# Replacements in a minibinder against sarcosine oxidase subunit gamma

The target was sarcosine oxidase subunit gamma from Nocardiaceae, or possibly one domain of it: MADRLAARSPLAETVLPDSSAVRIVEEPFLAGIDLWVDPSGPGGAAASTELGTELPGPGRVAEGTNTTAIWLGPEEWLIIGAALDPVELEHRLGSAVREHRGAATDVSAQRTSLRLSGSRARDVLAKGCSIDLHPRVFPAGSTVQTMLAMAGMILIACDDTGTDYRILVRSSFARYLAAWLTDAAEEYTDAG

The starting design was a helical minibinder of 64 residues: SYREEIERMAEEILDMIEDFPSPSIAKEYKGGLEKLVEKNPSYVEGMYAYFVEEYGEEWFRRRQ

Predicted structure:
């Protein structure tokens, strides 16, 4: 896994914004496990114990011991964790839920994560996202699956001020989206 | 030793994350890296190669 990523970063030749107005960085090496389980049954309880948190409900994330659980649907979550061994995480979650008609699948290669921060972060997103991102309706721990420009994304609000976001994007669209974000941020980086 | 080299690599990974992305995300990597050093050191080597390729020229320049 890590050797393939080390050979080439999808963002290797991209100059990303790095100012107080807009900062964009890649969060590489996030283990990602697609978890299917009935949250109200013993499988949901077992998954919650393994993660150190109750599974979140619609539109929310929950922070576990070393993971974040992201609600994707009534019986589906994406479990992410920085620098976790995805084979081990898949095994632990799979073992917890398999006897309860659940499943855990390593999807770490399907997406990468862009962290977007800064005083103008929400303004950048607003140029390509139609969801109302005002912190009153999209506070810390909110998540949504939507489009940013021409790319699907899982968007997570990381603070209550609309200045810190995690954008999970399919790996094949990561370069496109990084370039789009950089262009969208251009007018704000000259303000410093 | 090999173990000491892996520990050094993990420390340098965290330093590069603090310098280039953001100090706030570096702490999210620390717990996982500690487990990888213990349980899967070859994964740490792969991560190190990635960060050196991505940030190494600039990071080493700053340390000079």
């Amino acid at each position: 896994m890590a050797d393939r990523l080390a050979a080439r970063s999808p963002l290797a030749e991209t100059v990303l914004p790095d100012s107080s107005a807009v900062r964009i960085v890649e969060e590489p090496f996030l283990a990602g496990i697609d978890l299917w389980v009935d949250p109200s049954g013993p499988g949901g309880a077992a998954a919650s114990t393994e993660l150190g948190t109750e599974l979140p409900g619609p539109g929310r994330v929950a922070e576990g011991t070393n993971t974040t659980a992201i609600w994707l649907g009534p019986e589906e979550w994406l479990i992410i964790g920085a620098a976790l061994d995805p084979v081990e995480l898949e095994h632990r979650l799979g073992s917890a839920v398999r006897e309860h008609r659940g499943a855990a699948t390593d999807v770490s290669a399907q997406r990468t994560s862009l962290r977007l921060s800064g005083s103008r972060a929400r303004d950048v997103l607003a140029k390509g996202c139609s969801i109302d991102l005002h912190p009153r309706v999209f506070p810390a721990g909110s998540t949504v699956q939507t489009m940013l420009a021409m790319a699907g994304m899982i968007l997570i609000a990381c603070d209550d001020t609309g200045t810190d976001y995690r954008i999970l994007v399919r790996s094949s669209f990561a370069r496109y989206l990084a370039a789009w974000l950089t262009d969208a941020a251009e007018e704000y980086t000259d303000a410093g | 030793s090999y173990r000491e080299e892996i520990e050094r690599m993990a420390e340098e990974i965290l330093d590069m994350i603090e310098d280039f992305p953001s100090p706030s995300i570096a702490k999210e990597y620390k717990g996982g890296l500690e487990k990888l050093v213990e349980k899967n050191p070859s994964y740490v080597e792969g991560m190190y190669a990635y960060f050196v390729e991505e940030y190494g020229e600039e990071w080493f320049r700053r340390r000079q």

The structures and binding effects described here were computed, and none was measured in an experiment.

The site centred on a largely nonpolar patch formed by target Pro28, Phe29, Ala82 and Ala83, bordered by charged residues. From the binder's second helix, Tyr29, Leu33 and Leu36 lay against this patch, as did Tyr43, Met47, Tyr50 and Phe51 from its third. At the margins, binder Glu28 formed salt bridges with target Arg115 and Arg166, binder Asn40 hydrogen-bonded to target Asp85, and binder Pro21 rested on target Val25.

All replacements were made in the binder. Each mutant was built from and compared with the baseline, the best design up to that point.

## Tyrosine in place of Phe51

Tyrosine in place of Phe51 caused a large predicted loss. The phenylalanine, in the third helix, had covered target Pro28 and Phe29, whereas tyrosine reached only Phe29, and binder Tyr50 lost touch with target Ser9. The added hydroxyl was probably hard to accommodate against this nonpolar surface.

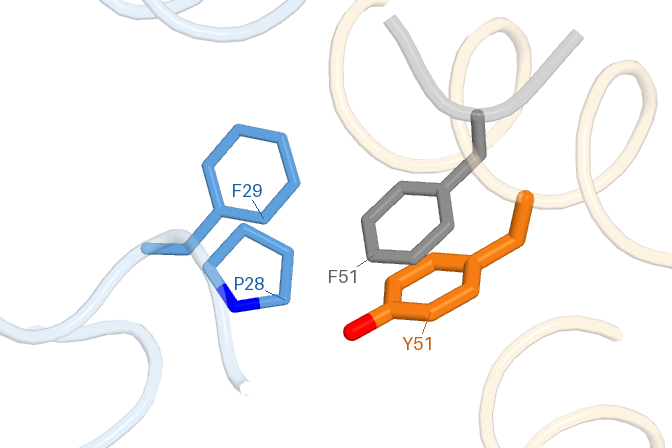
Tyrosine in place of Phe51 near target Pro28 and Phe29, with the old side chain gray, the new one orange and target residues blue. Dashes in these pictures mark polar contacts in a single prediction; the text counts only contacts that most of the models share.

## Leucine in place of Glu28 and arginine in place of Tyr50

Predicted binding was weaker with leucine in place of Glu28 and arginine in place of Tyr50. Leucine exchanged the salt bridges for packing against target Glu27 and Ala82. Arginine only grazed target Phe29, where tyrosine had spanned Ser9, Pro28 and Phe29. The binder also shifted on the site, and either replacement could have been responsible.

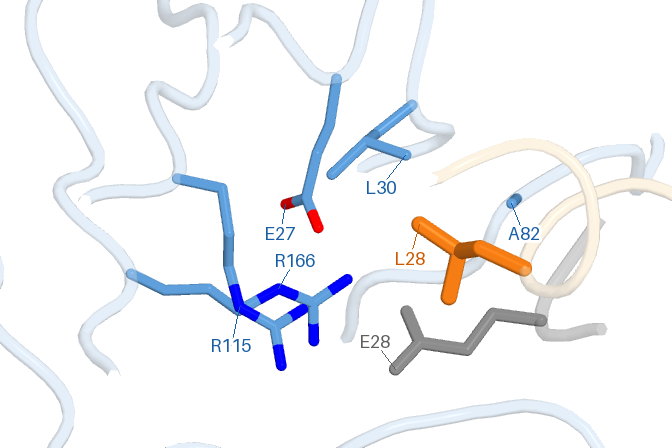
Leucine in place of Glu28, with target Glu27, Ala82, Arg115 and Arg166.

## Proline in place of Phe51

With proline in place of Phe51, predicted binding was much weaker. The mutant could not be placed reliably on the target. Proline removed the ring that had covered target Pro28 and Phe29 and, lacking a backbone amide hydrogen, may also have distorted the third helix.

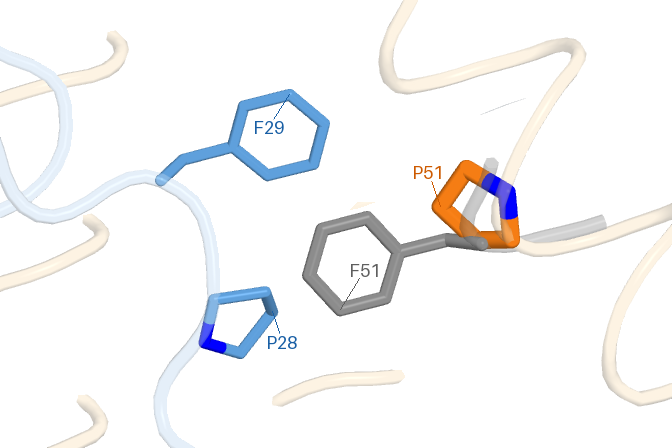
Proline in place of Phe51, overlaid on the baseline pose beside target Pro28 and Phe29.

## Isoleucine in place of Pro21, phenylalanine in place of Tyr29 and arginine in place of Tyr50

Isoleucine in place of Pro21, phenylalanine in place of Tyr29 and arginine in place of Tyr50 together gave a large predicted loss. The first two broadened their nonpolar contacts, but phenylalanine could not make the tyrosine's hydrogen bond to the backbone of target Pro28. Arginine retained only target Phe29, and binder Leu33 and Met47 came away from target Ala83. The extra packing apparently did not offset these losses.

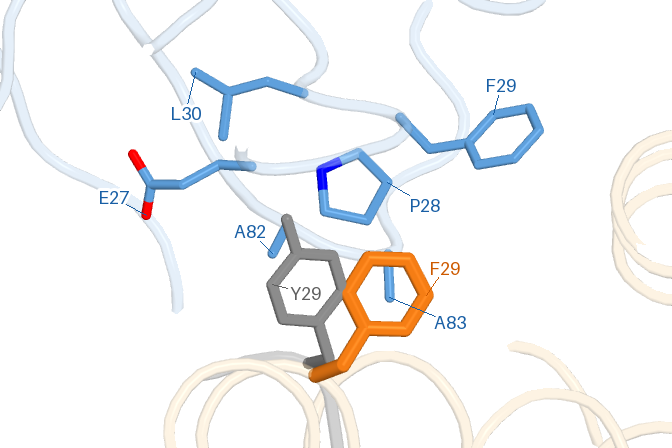
Phenylalanine in place of Tyr29, with target Pro28, Phe29, Ala82 and Ala83.

## Histidine in place of Asn40 and valine in place of Met47

The mutant with histidine in place of Asn40 and valine in place of Met47 was predicted to bind far more weakly. Its position on the target was uncertain. Histidine may have been unable to copy the loop asparagine's hydrogen bond to target Asp85, and valine may have been too short to reach target Phe29 and Ala83 as methionine had.

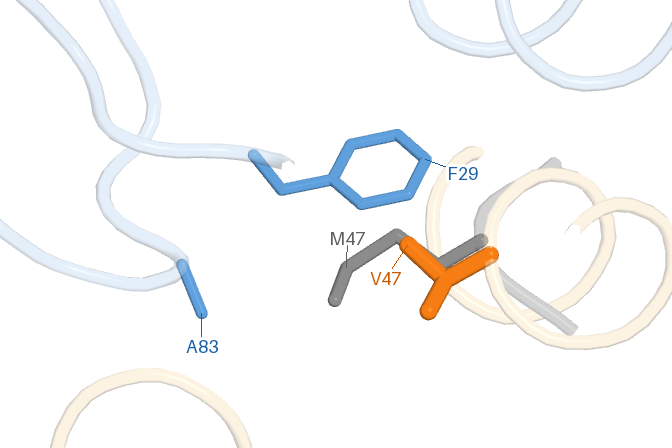
Valine in place of Met47, overlaid on the baseline pose beside target Phe29 and Ala83.

## Glutamine in place of Leu33 and glutamate in place of Leu36

A large predicted loss followed from glutamine in place of Leu33 and glutamate in place of Leu36. No dependable complex emerged. Both leucines had rested on target Ala83, whose methyl group offers nothing to a polar side chain. Leu36 had also touched target Asp85, which would be expected to repel a glutamate.

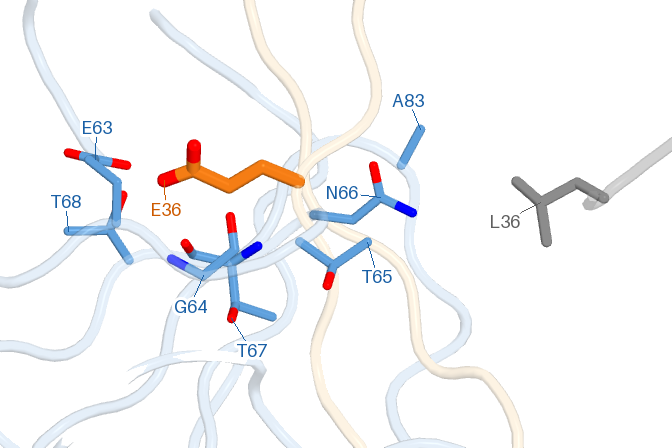
Glutamate in place of Leu36, overlaid on the baseline pose near target Asn66 and Ala83.

## Threonine in place of Glu53

Threonine in place of Glu53 weakened predicted binding. Neither side chain at this third-helix position touched the target consistently, so direct contacts did not explain the result. Elsewhere, binder Glu28 lost its salt bridge to target Arg115, and binder Lys35 approached the similarly charged target Arg92, suggesting an indirect effect.

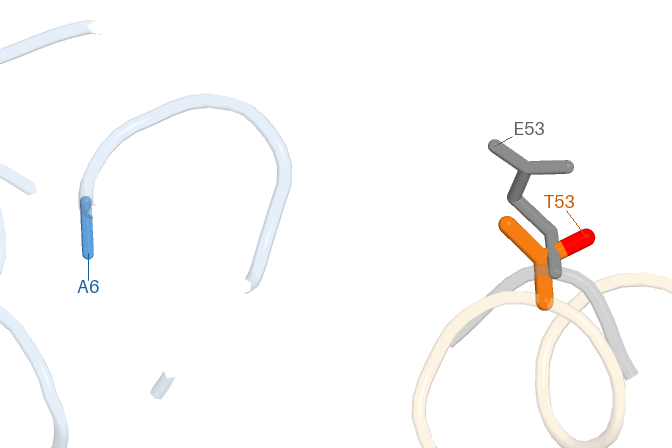
Threonine in place of Glu53, with target Ala6.

## Lysine in place of Glu28

Predicted binding fell sharply with lysine in place of Glu28. The mutant had no well-defined placement. Although the glutamate had sat close to target Glu27, it had paired with target Arg115 and Arg166. Reversing its charge probably turned that attraction into repulsion, which suggested that the arginines dominated this edge of the site.

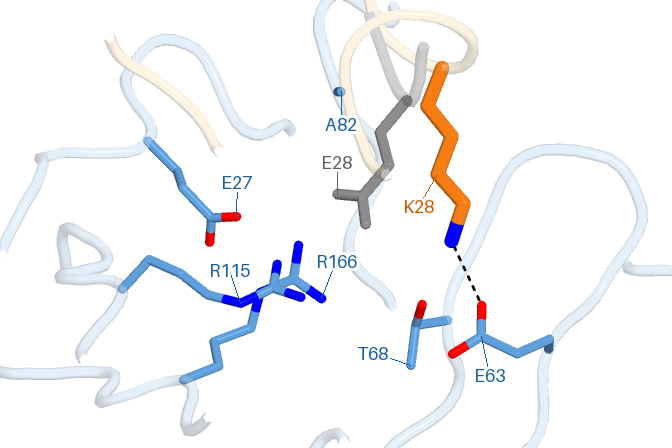
Lysine in place of Glu28, with target Glu27, Arg115 and Arg166.

## Methionine in place of Leu33

Methionine in place of Leu33 produced a large predicted loss. The model could not settle on a binding arrangement. Removing the leucine's modest contact with target Ala83 hardly accounted for this. Since methionine is also nonpolar, leucine's branched shape may have mattered, perhaps in holding the binder's helices together.

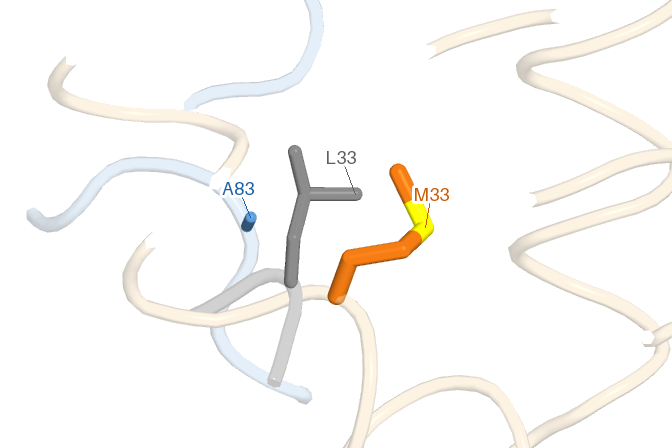
Methionine in place of Leu33, beside target Ala83.

## Glutamine in place of Lys35, lysine in place of Gly46 and glutamine in place of Glu54

Glutamine in place of Lys35, lysine in place of Gly46 and glutamine in place of Glu54 gave a predicted gain, and all were carried into the baseline. Binder Gln54 settled against target Ser9, whereas the glutamate had only brushed Ala12. Binder Gln35 and Lys46 made glancing contacts, and binder Lys39 gained a salt bridge to target Glu88. Lysine may also have steadied the third helix better than glycine, but the individual contributions could not be separated.

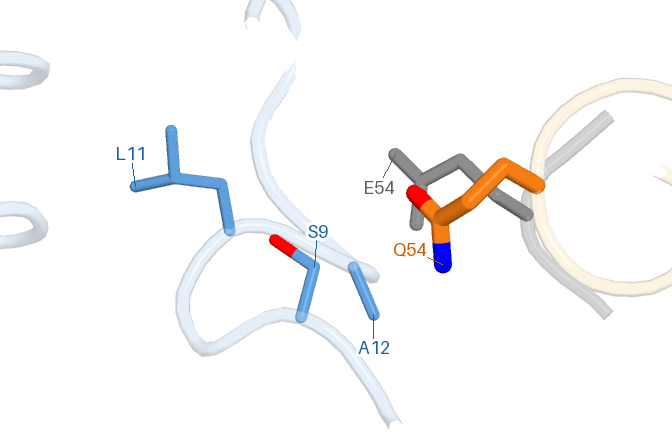
Glutamine in place of Glu54, with target Ser9, Leu11 and Ala12.

## Asparagine in place of Phe51 and glutamate in place of Gln54

With asparagine in place of Phe51 and glutamate in place of Gln54, predicted binding was much weaker. No reliable arrangement was found. Glutamate reversed the replacement that had reached target Ser9, but earlier designs had docked with it. The likelier cause was therefore the small, polar asparagine, a poor cover for target Pro28 and Phe29.

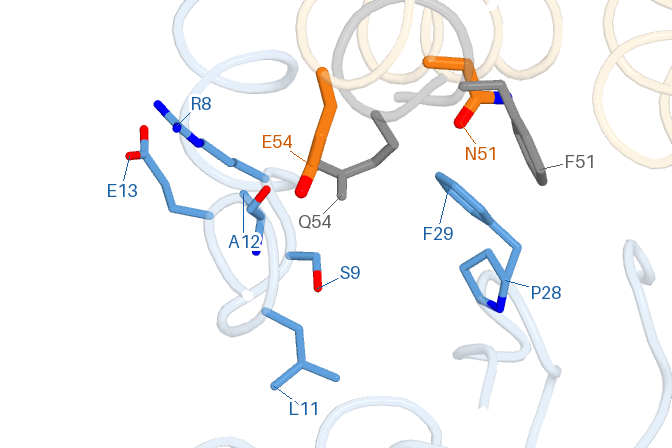
Asparagine in place of Phe51 and glutamate in place of Gln54, overlaid on the baseline pose near target Ser9, Ala12, Pro28 and Phe29.

## Tyrosine in place of Pro21, valine in place of Tyr29 and methionine in place of Leu36

Combining tyrosine in place of Pro21, valine in place of Tyr29 and methionine in place of Leu36 brought a large predicted loss. The mutant's placement was unresolved. Valine could supply neither a ring against target Pro28 and Ala82 nor a hydroxyl for the Pro28 backbone. The other replacements may have disturbed packing near target Val25 and Ala83.

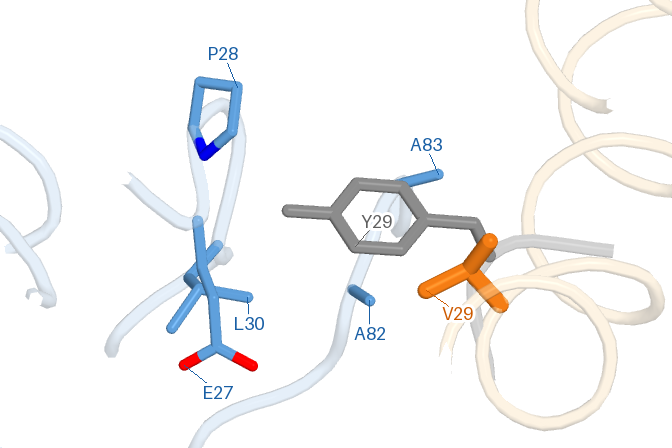
Valine in place of Tyr29, overlaid on the baseline pose near target Pro28, Ala82 and Ala83.

## Arginine in place of Leu36 and valine in place of Lys39

Arginine in place of Leu36 and valine in place of Lys39 greatly weakened predicted binding. The complex could not be modelled with confidence. Valine removed the charge that had paired with target Glu88. Arginine might have complemented target Asp85, but was probably a poor substitute for leucine against target Ala83.

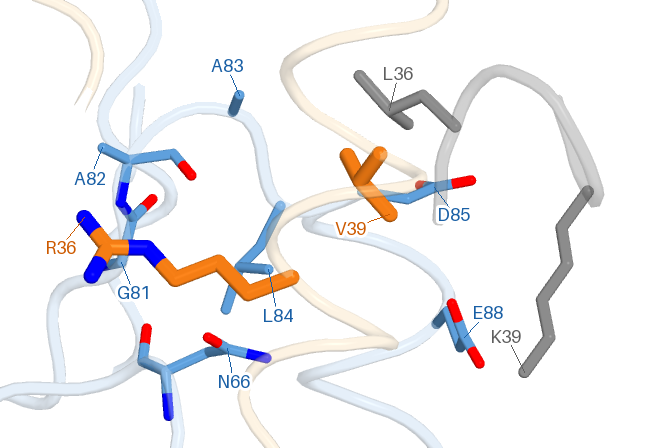
Arginine in place of Leu36 and valine in place of Lys39, overlaid on the baseline pose near target Ala83, Asp85 and Glu88.

## Threonine in place of Asp19 and glycine in place of Ser22

Predicted binding was stronger with threonine in place of Asp19 and glycine in place of Ser22, and both entered the baseline. Neither position made more than a light contact before or after. However, binder Phe20 and Pro21 gained backbone hydrogen bonds to target Arg23, and binder Tyr50 reached target Ala7. Glycine's flexibility may have let the end of the first helix approach the target strand, although it was not tested alone.

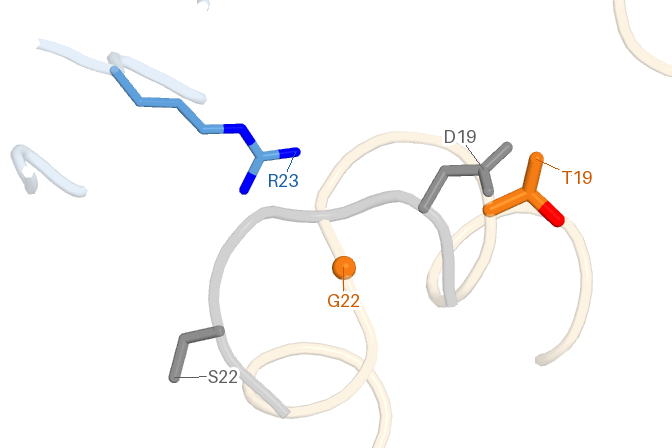
Threonine in place of Asp19 and glycine in place of Ser22 near target Arg23, with the earlier binder overlaid on the mutant's pose.

## Methionine in place of Pro21

Methionine in place of Pro21 yielded a predicted gain and was kept in the baseline. The proline's backbone hydrogen bond to target Arg23 gave way to packing against target Val25 and Glu27. A long, flexible side chain appeared to suit this shallow surface. The isoleucine and tyrosine tried earlier had come with other replacements and offered no clean comparison.

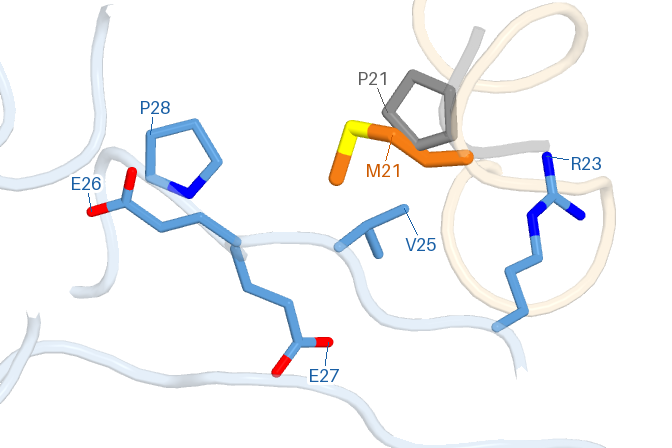
Methionine in place of Pro21, with target Arg23, Val25 and Glu27.

## Methionine in place of Tyr43 and isoleucine in place of Glu53

Methionine in place of Tyr43 and isoleucine in place of Glu53 left predicted binding essentially unchanged, and neither was retained. Methionine kept the contact with target Pro86 but exchanged Phe29 for Asp85. Binder Glu53 had by then formed a salt bridge with target Arg8, which isoleucine merely skimmed, and binder Lys46 withdrew from target Phe29. Either these contacts were dispensable or opposing effects cancelled.

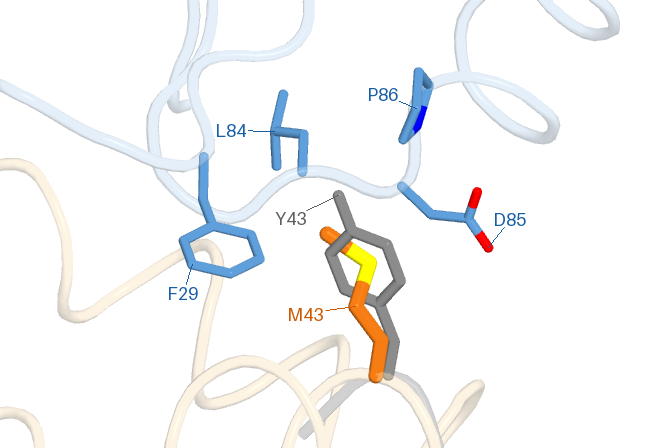
Methionine in place of Tyr43, with target Phe29, Asp85 and Pro86.

## Lysine in place of Tyr29, methionine in place of Gly32 and tryptophan in place of Phe51

Lysine in place of Tyr29, methionine in place of Gly32 and tryptophan in place of Phe51 led to a large predicted loss. No trustworthy placement remained. Lysine removed the ring and hydroxyl that had engaged target Pro28. Methionine may have crowded target Ala82 and Ala83, which lay just beside the glycine, and tryptophan may have been too bulky against target Pro28 and Phe29.

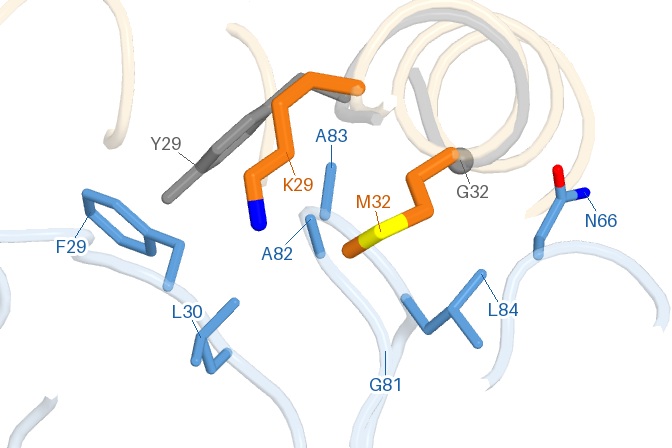
Lysine in place of Tyr29 and methionine in place of Gly32, overlaid on the baseline pose near target Phe29, Ala82 and Ala83.

## The final design

The best design was the mutant that introduced methionine in place of Pro21: SYREEIERMAEEILDMIETFMGPSIAKEYKGGLEQLVEKNPSYVEKMYAYFVEQYGEEWFRRRQ

It carried Thr19, Met21, Gly22, Gln35, Lys46 and Gln54. Its interface was modelled with confidence, and its predicted binding was much stronger than that of the starting design.

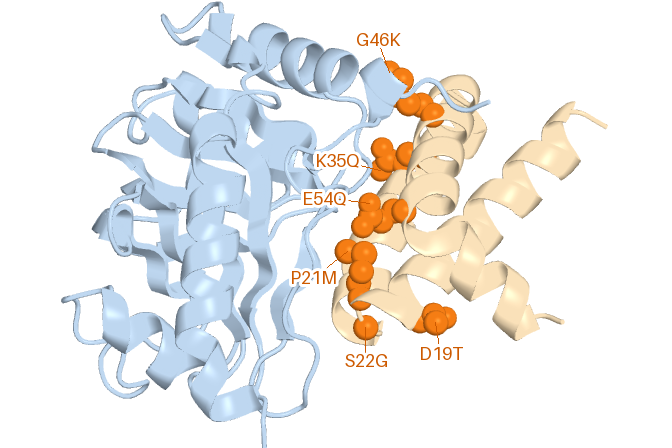
The final complex, with the target pale blue, the binder pale orange and side chains that differed from the start as orange spheres.

## What the target wanted from a binder

The predictions favored a preserved aromatic and aliphatic centre. Binder Tyr29, Met47, Tyr50 and Phe51 covered the patch around target Pro28 and Phe29, Tyr29 added a hydrogen bond to the target backbone, and Leu36 rested on target Ala83. The clearest preferences, shown by single replacements, were for phenylalanine at binder position 51, leucine at 33 and an acidic side chain at 28, facing target Arg115 and Arg166. Binder Asn40 remained the hydrogen-bonding partner of target Asp85.

The predicted gains came at the periphery. They favored methionine at binder position 21 against target Val25 and Glu27, a backbone close enough to hydrogen-bond to target Arg23, and the combination of Gln35, Lys46 and Gln54. Binder positions 43 and 53 tolerated one joint change, although threonine at 53 was unfavorable.

The predictions argued against positive charge at binder position 28, proline or even an added hydroxyl at 51, and methionine at 33. Evidence from combined replacements also disfavored charged or polar substitutes for the central leucines, the loss of Tyr29 or Tyr50, and possibly added bulk at Gly32.